User: The binder's last residue is a tyrosine, lodged against both nonpolar and backbone groups of the target. What are the two partners, and how should I read the claims about them?

Model: The target is a CBS domain-containing protein from Aeropyrum, possibly shown as a single domain. The binder is a 77-residue minibinder. Every structure and every binding outcome here is computed from modelled complexes, not measured.
Target sequence: MYSAYKSIDAAVKPLTAAPQTPVREVVKMMYTQGKSAAVVVDQDNRPIGIFTERDVVRVVATGGDLDAPVEEYMTRNPVAVRDNESLTKALALMIEHRVRHLPVVDQEGKLVGIITASSITEVLKRYKEEVGELE
Starting binder, the first template: SLEEKLEEQIEILRALVPKLVEEGKMSEEVAKIAERLIEKAEKKAKNGKEAKEKQIFAAEQVVFQAAFGGDDDDDDY

Co-folded model of the target and the binder:
């Protein structure tokens, strides 16, 4: 049932980086792993930032230092959703905060996944197929 | 309870429609469609739990497409 979908059900495996990781290396990981964002985590695996393809464009456009730590260019304190919150709540957070990447955290605040526009598309497609077969 | 979750989802979706219109991501015509779908979902509470979920899904599809179906020039991340 669609109403039973939780944020974790729409989450995919996040690309993570330490805050001191050079931007160049984060961009390389994003490219090689096919990820549009990296979640920057502290030593307890808590999200402290997010760095996206849009941020890559900004770093290049402003003459930023690709050898600087990613923490210098990341968006700090990204909005996140708890893994047990509804998918509808996750969608609302993304719309209200104007974000296309939403970290998913457990009850301790540790990163367990990421929701993207693509991952929501897949959940909605799966539900549509389930409803079509039941009707 | 499932009924409480369904009502919460309806309230969330209802609040999102005017925000998307204000942001220019949803036309007033599409907003009226979304609001009509949300109203239908609200009215189906007692005799059609499956029908209520189907109506919520339809409304959420409209909201999702408005929010993320275009480019991301205005998105923060």
């Amino acid at each position: 049932m669609y109403s039973a979908y939780k944020s974790i059900d729409a989450a995919v495996k996040p690309l993570t980086a330490a805050p001191q990781t050079p931007v160049r290396e984060v961009v390389k990981m994003m490219y090689t792993q096919g990820k549009s964002a990296a979640v920057v985590v502290d030593q307890d695996n808590r999200p402290i930032g997010i760095f996206t393809e849009r941020d890559v464009v900004r770093v290049v456009a402003t003459g930023g230092d690709l050898d600087a730590p990613v923490e210098e260019y990341m968006t700090r304190n990204p909005v996140a959703v708890r893994d047990n919150e509804s998918l509808t709540k996750a969608l609302a957070l993304m719309i209200e905060h104007r974000v296309r990447h939403l970290p998913v955290v457990d009850q301790e605040g540790k990163l367990v996944g990421i929701i993207t526009a693509s991952s929501i598309t897949e959940v909605l497609k799966r539900y549509k197929e389930e409803v079509g077969e039941l009707e | 309870s499932l009924e409480e979750k369904l009502e919460e989802q309806i309230e969330i979706l209802r609040a999102l429609v005017p925000k998307l219109v204000e942001e220019g991501k949803m036309s007033e015509e599409v907003a009226k469609i979304a609001e009509r779908l949300i109203e239908k979902a609200e009215k189906k509470a007692k005799n059609g739990k499956e029908a209520k979920e189907k109506q919520i899904f339809a409304a959420e599809q409209v909201v999702f497409q408005a929010a993320f179906g275009g480019d991301d020039d205005d998105d923060d991340y």

User: So the tyrosine is Tyr77. What does it touch, and what else holds the starting complex together?

Model: Tyr77 packs against the target's Ile50, Thr75, Pro78 and Val99, and its side chain hydrogen-bonds to the backbone of target Val79. Binder helices 1 and 3 cover target helices rich in leucine, isoleucine and alanine, while the binder's acidic tail runs beside target Arg54, Arg98 and Arg100.

User: Take Phe64His first, a single substitution in helix 3. What is at stake?

Model: Phe64 of the binder packs against target Ala117, Ile120, Thr121 and Leu124. The variant ranks worse than the template, which stays unchanged. The model gives no dependable placement for His64, so its contacts can't be read. A likely reason is that histidine is more polar than phenylalanine and suits this largely nonpolar patch less well.

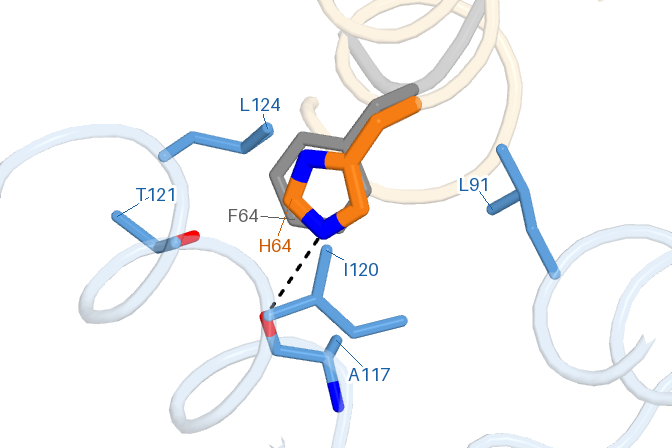
Phe64His, with the old side chain in gray, the new one in orange and target residues Leu91, Ala117, Ile120, Thr121 and Leu124 in blue. Only one of the repeated predictions is pictured each time, with dashes for its possible hydrogen bonds; the text goes by what most predictions agree on, which may be fewer bonds.

User: What about Lys54Trp, Gln61Leu and Phe68Trp together, all in helix 3?

Model: In the template, Lys54 packs on target Val131 and forms a salt bridge with Glu135, and Gln61 packs on Leu124. Phe68 reaches Leu91, Met94, Ile95, Arg100 and Ala117. The trio is predicted to impair binding severely, so none of it is kept. The modelled pose is unreliable. Losing the Lys54 charge opposite Glu135 may contribute, but the three effects can't be separated.

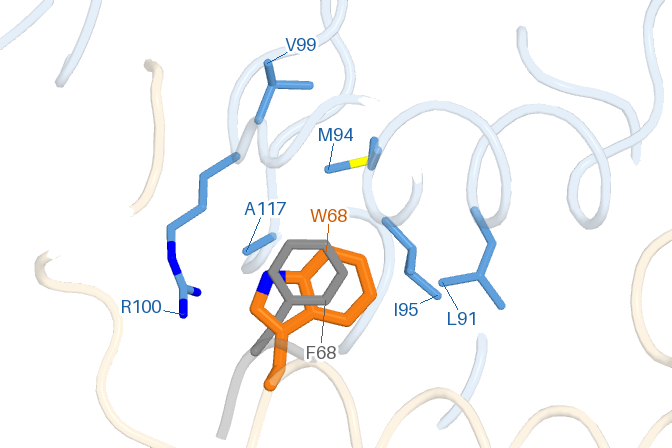
Phe68Trp, one of three substitutions, near target Leu91, Met94, Ile95, Val99, Arg100 and Ala117.

User: Now helix 1: Lys5Phe alone. Does Lys5 do anything at the interface?

Model: Lys5 has no steady contact with the target. The substitution is expected to enhance affinity, and Phe5 joins the template. The new ring packs on target Ala4 and Ser86. Binder Ile12 also gains contact with Lys89, and Phe64 with Leu91. The simplest inference is that a large aromatic side chain adds contact where the lysine made none.

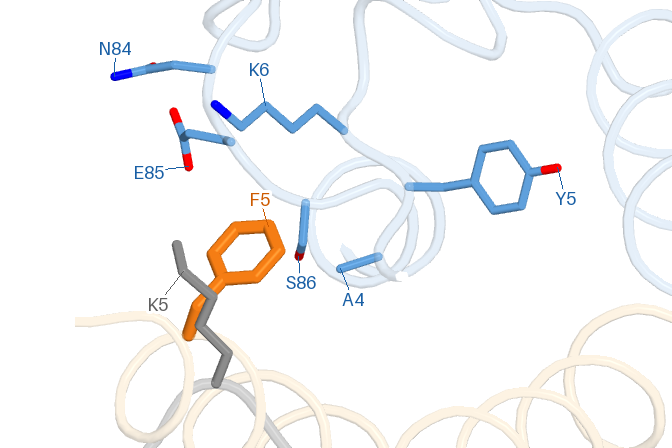
Lys5Phe beside target Ala4, Tyr5, Lys6, Asn84, Glu85 and Ser86.

User: With Phe5 in place, consider Leu16Glu, Glu50Arg and Glu53Met.

Model: Leu16, in helix 1, packs on target Ala92 and Ile95. In helix 3, Glu50 makes only faint contact with Met1 and Leu134, while Glu53 hydrogen-bonds to Ser3 and packs on Ser3 and Ala4. This variant is a far poorer predicted binder, and the template stands. No trustworthy pose emerges. Placing a charge at position 16, against alanine and isoleucine, is a plausible cause, though the other two changes could share the blame.

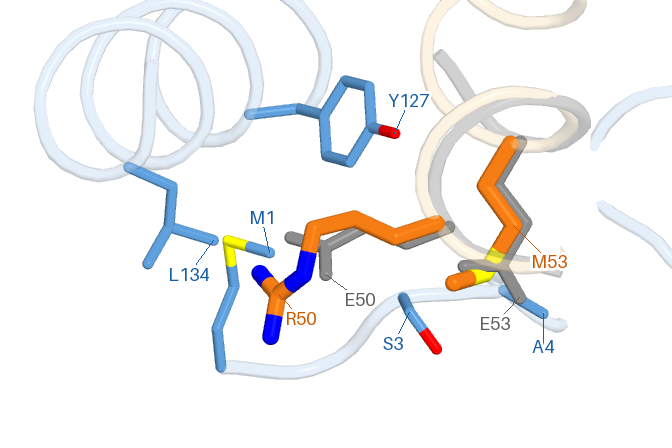
Glu53Met and Glu50Arg, with the variant laid onto the earlier design's pose, near target Met1, Ser3, Ala4, Tyr127 and Leu134.

User: Phe64His returns, this time with Glu50Ser and Glu53Ala. Same three helix 3 contacts as before?

Model: Nearly: Phe64 now also packs on target Leu91. Glu50 and Glu53 are as just described. The variant ranks worse, and the template is retained. His64 keeps Leu91, Ile120, Thr121 and Leu124, and its side chain hydrogen-bonds to the backbone of Ala117. Ser50 and Ala53 make only slight contacts. Phe64His ranked worse alone too, so it probably matters here; the added hydrogen bond apparently doesn't repay the lost nonpolar character.

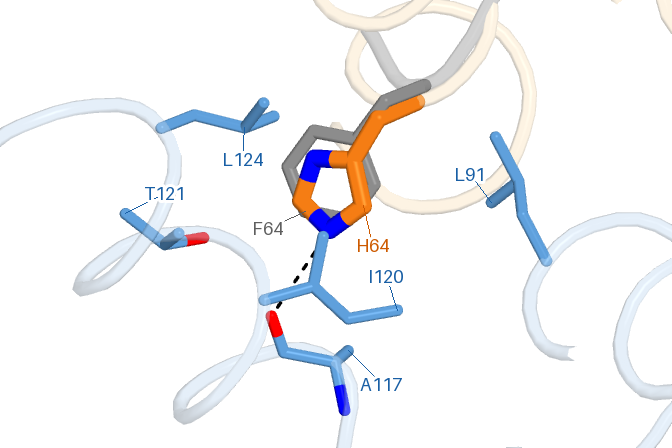
Phe64His, here with two other substitutions, near target Leu91, Ala117, Ile120, Thr121 and Leu124.

User: What happens with Glu60Phe in helix 3 plus Asp75Phe in the C-terminal loop?

Model: Glu60 hydrogen-bonds to target Thr88, and Asp75 forms a salt bridge with Arg100. Giving up both is nonetheless computed to be highly favorable, and both phenylalanines enter the template. Phe60 packs on Leu87, Thr88, Leu91, Ile120 and Leu124. Phe75 packs on Arg98, Val99 and Arg100, with its backbone hydrogen-bonded to Arg54. Asp72 now pairs with Arg100. The likely gain is broad nonpolar contact, but how much each substitution adds is unknown.

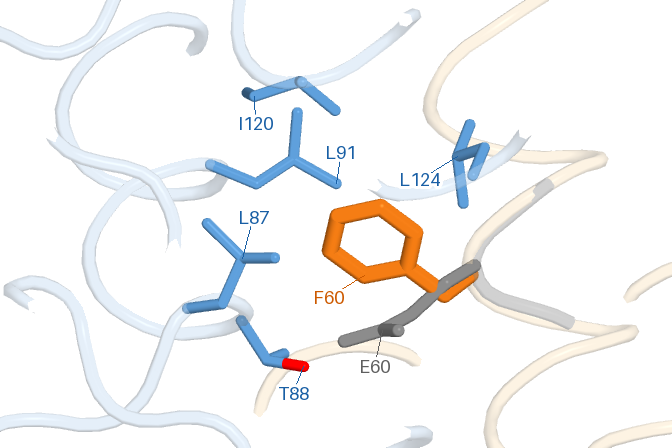
Glu60Phe, one of two substitutions, among target Leu87, Thr88, Leu91, Ile120 and Leu124.

User: Next, Lys19Leu in helix 1 with Lys54Arg in helix 3.

Model: Lys19 packs on target Ile95 and Glu96, while Lys54 now only grazes Tyr127 and Val131. Predicted binding is essentially unchanged, and neither substitution is adopted. Leu19 touches the same two residues more lightly, Arg54 packs on Val131, and binder Glu23 gains a salt bridge with Arg98. These small gains and losses may simply cancel.

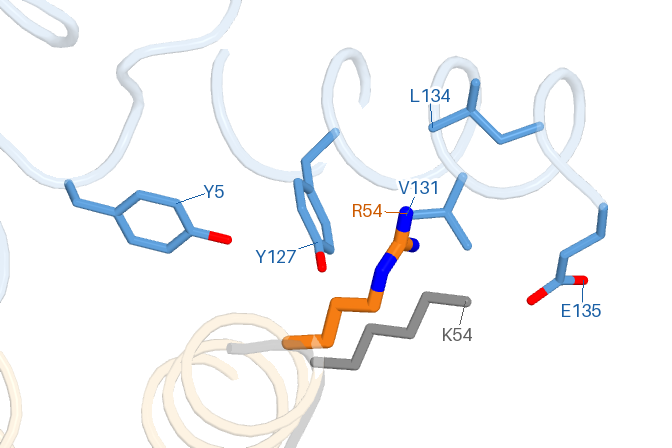
Lys54Arg, paired with a change at position 19, near target Tyr5, Tyr127, Val131, Leu134 and Glu135.

User: And Asp76Asn alone, in the loop?

Model: Asp76 pairs backbone to backbone with target Arg98. The variant ranks level with the template, which still carries Asp76. Asn76 preserves that pairing, and its side chain adds a hydrogen bond to the backbone of His97. Perhaps this is offset by losing a negative charge near Arg98.

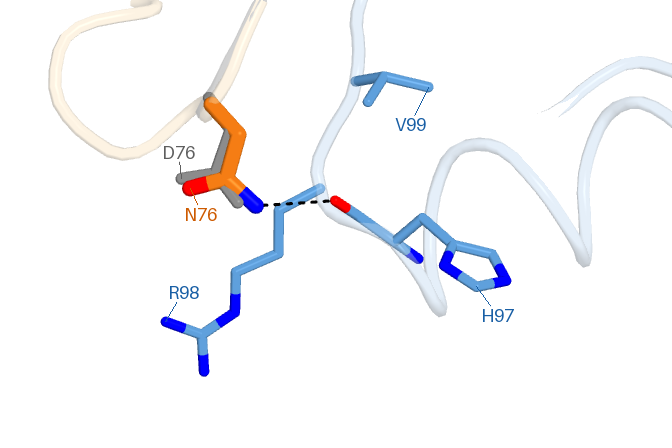
Asp76Asn beside target His97, Arg98 and Val99.

User: Suppose the two newer phenylalanines change: Phe60Leu and Phe75Asp, together with Glu53Met.

Model: Phe60 and Phe75 have the contacts they brought to the template, and Glu53 lightly touches target Tyr2, Ser3 and Tyr127. The combination is predicted to impair binding, so the template holds. Leu60 keeps Leu87, Thr88 and Leu91 but loses Ile120 and Leu124. Asp75 regains its salt bridge with Arg100, and Met53 packs on Tyr2 and Ala4. Leucine's smaller reach at position 60 is one possible reason, not an isolated one.

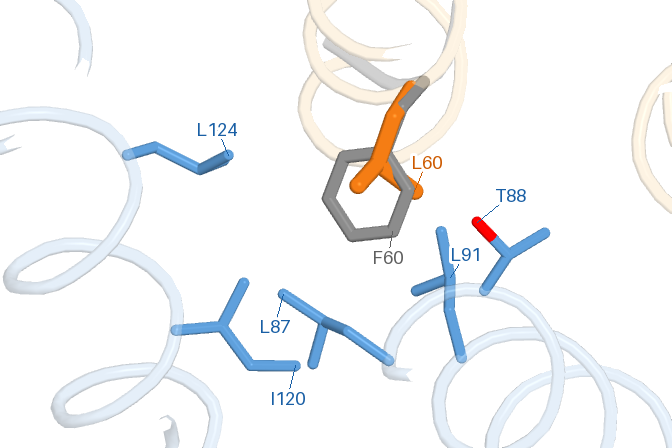
Phe60Leu, one of three substitutions, near target Leu87, Thr88, Leu91, Ile120 and Leu124.

User: What if the ring at 60 stays but gains a hydroxyl, as Phe60Tyr, while the terminal residue becomes isoleucine, Tyr77Ile?

Model: Phe60 sits among target Leu87, Thr88, Leu91, Ile120 and Leu124. Tyr77 keeps its starting contacts, plus a backbone pairing with Arg100 and His101. The pair ranks far worse, and the template is unaltered. The model can't place the variant dependably. A hydroxyl may be unwelcome near so many nonpolar side chains, but the loss of Tyr77's ring and hydroxyl could matter as much.

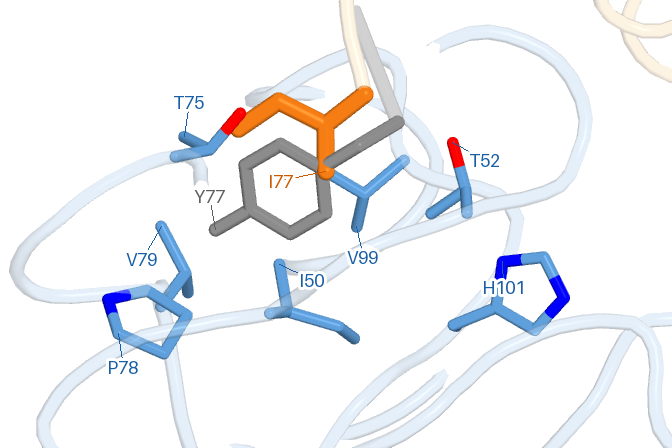
Tyr77Ile, one of two substitutions, near target Ile50, Thr52, Thr75, Pro78, Val79, Val99 and His101.

User: Now Gly48Asp in a loop, with Lys54Arg and Asp76Asn again.

Model: Gly48 has no steady target contact, Lys54 has only faint ones, and Asp76 pairs with target Arg98 through the backbone. The trio is a better predicted binder, and all three substitutions are carried forward. Asp48 still touches nothing steadily. Arg54 brushes Tyr127, Val131, Leu134 and Glu135, and Asn76 again bonds to the backbone of His97. The contacts don't clearly explain the gain: Asp76Asn alone changed nothing, and Lys54Arg was neutral alongside Lys19Leu.

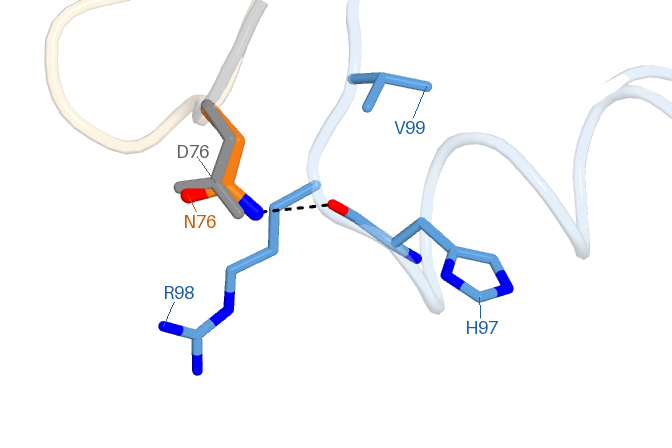
Asp76Asn, here with two other substitutions, beside target His97, Arg98 and Val99.

User: On that updated template, what do Phe5Asn, Leu16Arg and Phe57Leu do?

Model: Phe5 packs on target Ala4, Tyr5 and Ser86; Leu16 on Ala92 and Ile95; and Phe57, in helix 3, on Tyr5, Leu124 and Tyr127. The variant is expected to reduce affinity sharply, so nothing changes in the template. The pose shifts. Asn5 loses steady contact, Arg16 keeps Ile95 but lies near the like-charged Arg98, and Leu57 touches Thr88 and Tyr127. Charge repulsion at position 16 is a reasonable suspect among three.

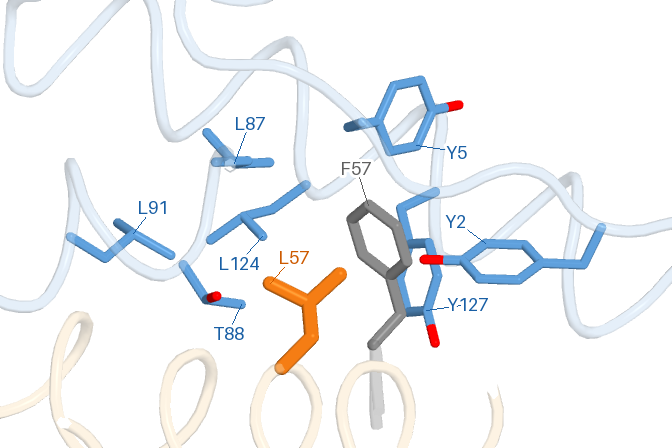
Phe57Leu, one of three substitutions, near target Tyr2, Tyr5, Leu87, Thr88, Leu91, Leu124 and Tyr127.

User: How about Leu13Met in helix 1, with Glu53Lys and Phe64Thr in helix 3?

Model: Leu13 packs on target Thr88, Glu53 on Ser3 and Ala4, and Phe64 on Leu91, Ala117, Ile120 and Leu124. Together the changes are computed to be strongly unfavorable, and the template remains. Thr64 retains only Leu124, Met13 barely meets Thr88, and Lys53 keeps Ser3. Threonine is much smaller than phenylalanine, so lost contact at position 64 probably contributes.

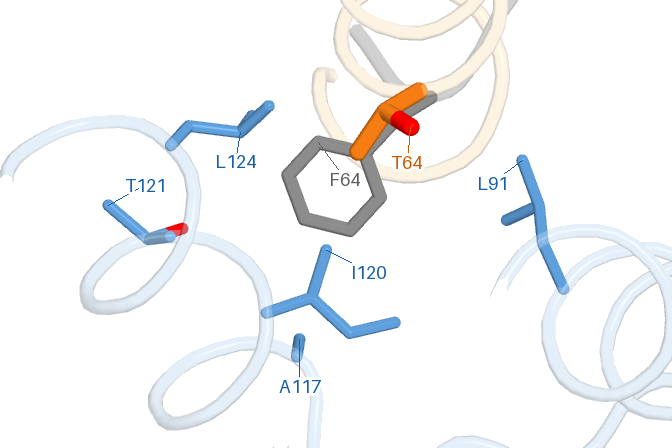
Phe64Thr, one of three substitutions, near target Leu91, Ala117, Ile120, Thr121 and Leu124.

User: Tyr77Ile comes back, now with Arg54Phe and Asp72Gln.

Model: Arg54 makes only light contacts. Asp72 packs on target Arg100 and hydrogen-bonds through its backbone to Arg54, and Tyr77 has its usual set. The variant ranks about even with the template, which isn't replaced. Yet Gln72 and Ile77 have no steady target contact, and Phe54 only skims Tyr127. The contacts don't explain why so much can be lost without a predicted penalty.

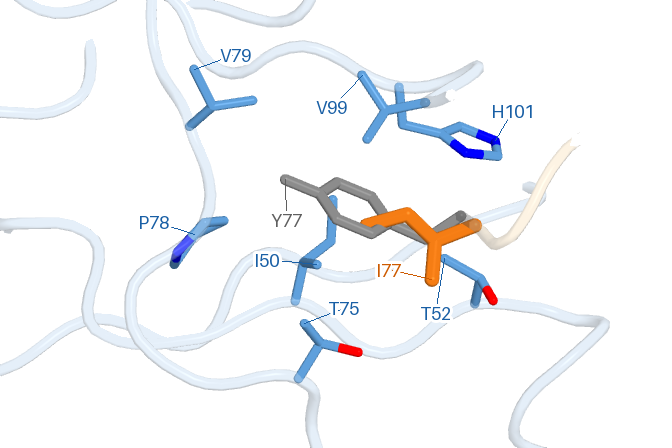
Tyr77Ile, here with two other substitutions, near target Ile50, Thr52, Thr75, Pro78, Val79, Val99 and His101.

User: Then Leu13Asp, Glu53Leu and Phe64His?

Model: The three template residues have the contacts given for the Leu13Met variant. This one is a much poorer predicted binder, and the template is kept. The pose shifts: Asp13 has no steady contact, Leu53 moves to target Lys128 and Val131, and Phe5 leaves Ala4 and Ser86 for Leu124 and Tyr127. His64 hydrogen-bonds to Thr121 and the Ala117 backbone but loses Leu91 and Leu124. Swapping nonpolar side chains for polar ones at 13 and 64 may be to blame, in unknown shares.

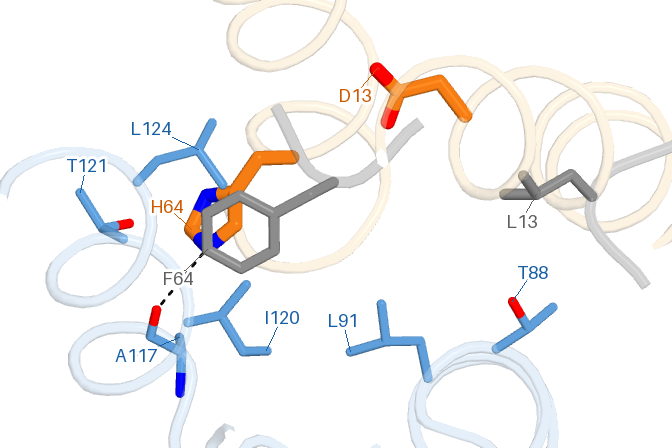
Phe64His and Leu13Asp, two of three substitutions, near target Thr88, Leu91, Ala117, Ile120, Thr121 and Leu124.

User: Consider Phe75Tyr, accompanied by Glu53Met and Gln61Asn.

Model: Phe75 packs on target Arg98, Val99 and Arg100, Glu53 on Ser3 and Ala4, and Gln61 on Leu124. No real change is predicted, and the template stays put. Tyr75 reproduces every contact of Phe75, Asn61 still meets Leu124, and Met53 packs on Tyr2 and Ala4. Keeping an aromatic ring at position 75 plausibly preserves what matters there.

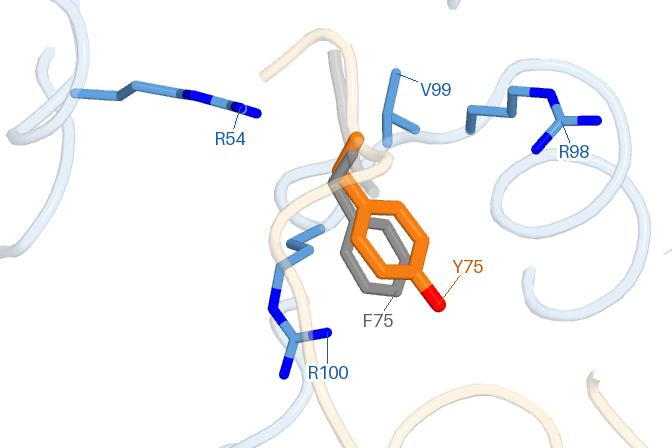
Phe75Tyr, one of three substitutions, near target Arg54, Arg98, Val99 and Arg100.

User: What of a charge at position 64, Phe64Glu, with Leu2His near the start of helix 1?

Model: Phe64 packs on target Leu91, Ala117, Ile120 and Leu124, while Leu2 only brushes Tyr2 and Ala4. The pair ranks worse, leaving the template as it was. Glu64 still packs on Leu91, Ile120 and Leu124 but not Ala117, and His2 grazes Ala4. A charged group is probably poorly matched to these nonpolar neighbors, though Leu2His isn't ruled out as a contributor.

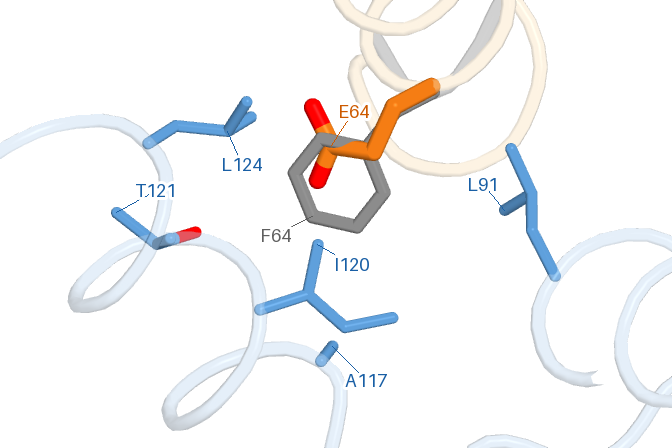
Phe64Glu, paired with a change at position 2, near target Leu91, Ala117, Ile120, Thr121 and Leu124.

User: And Tyr77Ala, with Gln9His and Glu53Phe?

Model: Gln9 packs on target Ser86 and Thr88 and hydrogen-bonds to Thr88; Glu53 and Tyr77 are as before. The variant is predicted to impair binding and isn't adopted. His9 keeps those contacts and adds Tyr5, and Phe53 spreads over Tyr2, Ser3, Ala4, Tyr5 and Tyr127. Ala77 touches nothing steadily. Its small side chain may leave a gap that the gains elsewhere don't cover, but the roles aren't separated.

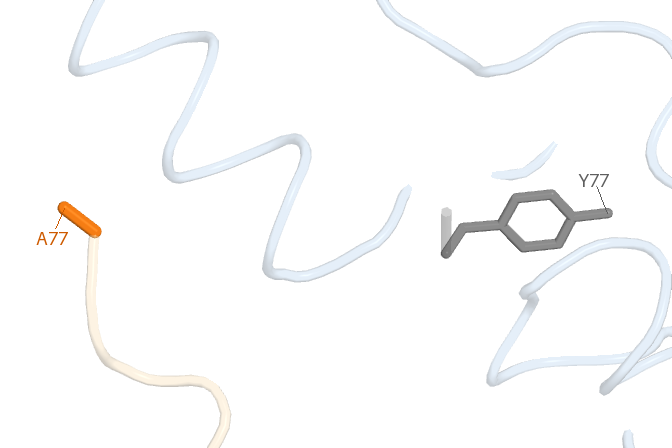
Tyr77Ala, with the old binder laid onto the new pose; no target residue is close enough to be drawn.

User: Which design is best overall, then?

Model: It is the template formed by Gly48Asp, Lys54Arg and Asp76Asn, which also carries Lys5Phe, Glu60Phe and Asp75Phe. It ranks far better than the starting binder, and its modelled interface is confident.
Best design: SLEEFLEEQIEILRALVPKLVEEGKMSEEVAKIAERLIEKAEKKAKNDKEAKERQIFAAFQVVFQAAFGGDDDDFNY

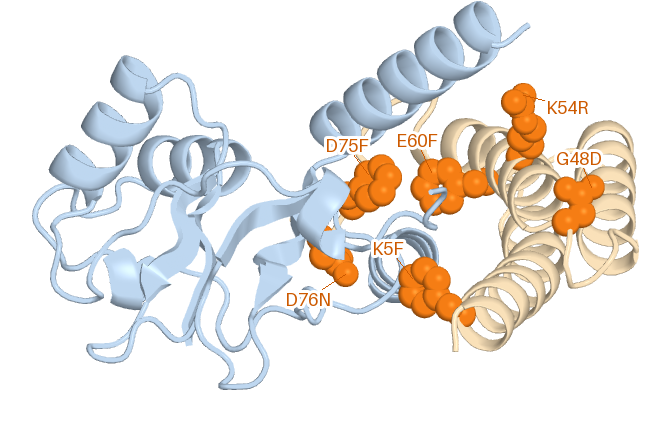
The whole final complex, with the target in pale blue, the binder in pale orange and the side chains that differ from the start as orange spheres.

User: What does this target want from a binder?

Model: The predictions favor a nonpolar core on helix 3. Position 64 has the clearest case: phenylalanine suits target Leu91, Ala117, Ile120 and Leu124, and histidine alone ranks worse. Threonine and glutamate also fared poorly, though in combinations. Position 60 appears to want phenylalanine as well; leucine and tyrosine each appeared only in losing combinations. Phe57 and Phe68 are best left alone, with the same caution.

On helix 1, an aromatic residue at position 5 is favored near Ala4 and Ser86, a gain seen in isolation. Keep leucine at 16, facing Ala92 and Ile95, and avoid charge there: glutamate and arginine both appeared in variants that ranked far worse. Leucine at 13 also looks prudent.

In the loop, an aromatic ring at 75 suits Arg98, Val99 and Arg100, and phenylalanine and tyrosine look interchangeable. Asparagine at 76 is tolerated. Tyr77 makes many contacts, but its importance is unsettled, since replacing it was costly in some combinations and neutral in another. Position 53 is also unresolved: methionine was tolerated in one combination and present in losing ones. Hydrogen bonds alone are a poor guide here; the predictions more often reward nonpolar side chains that fit their neighbors.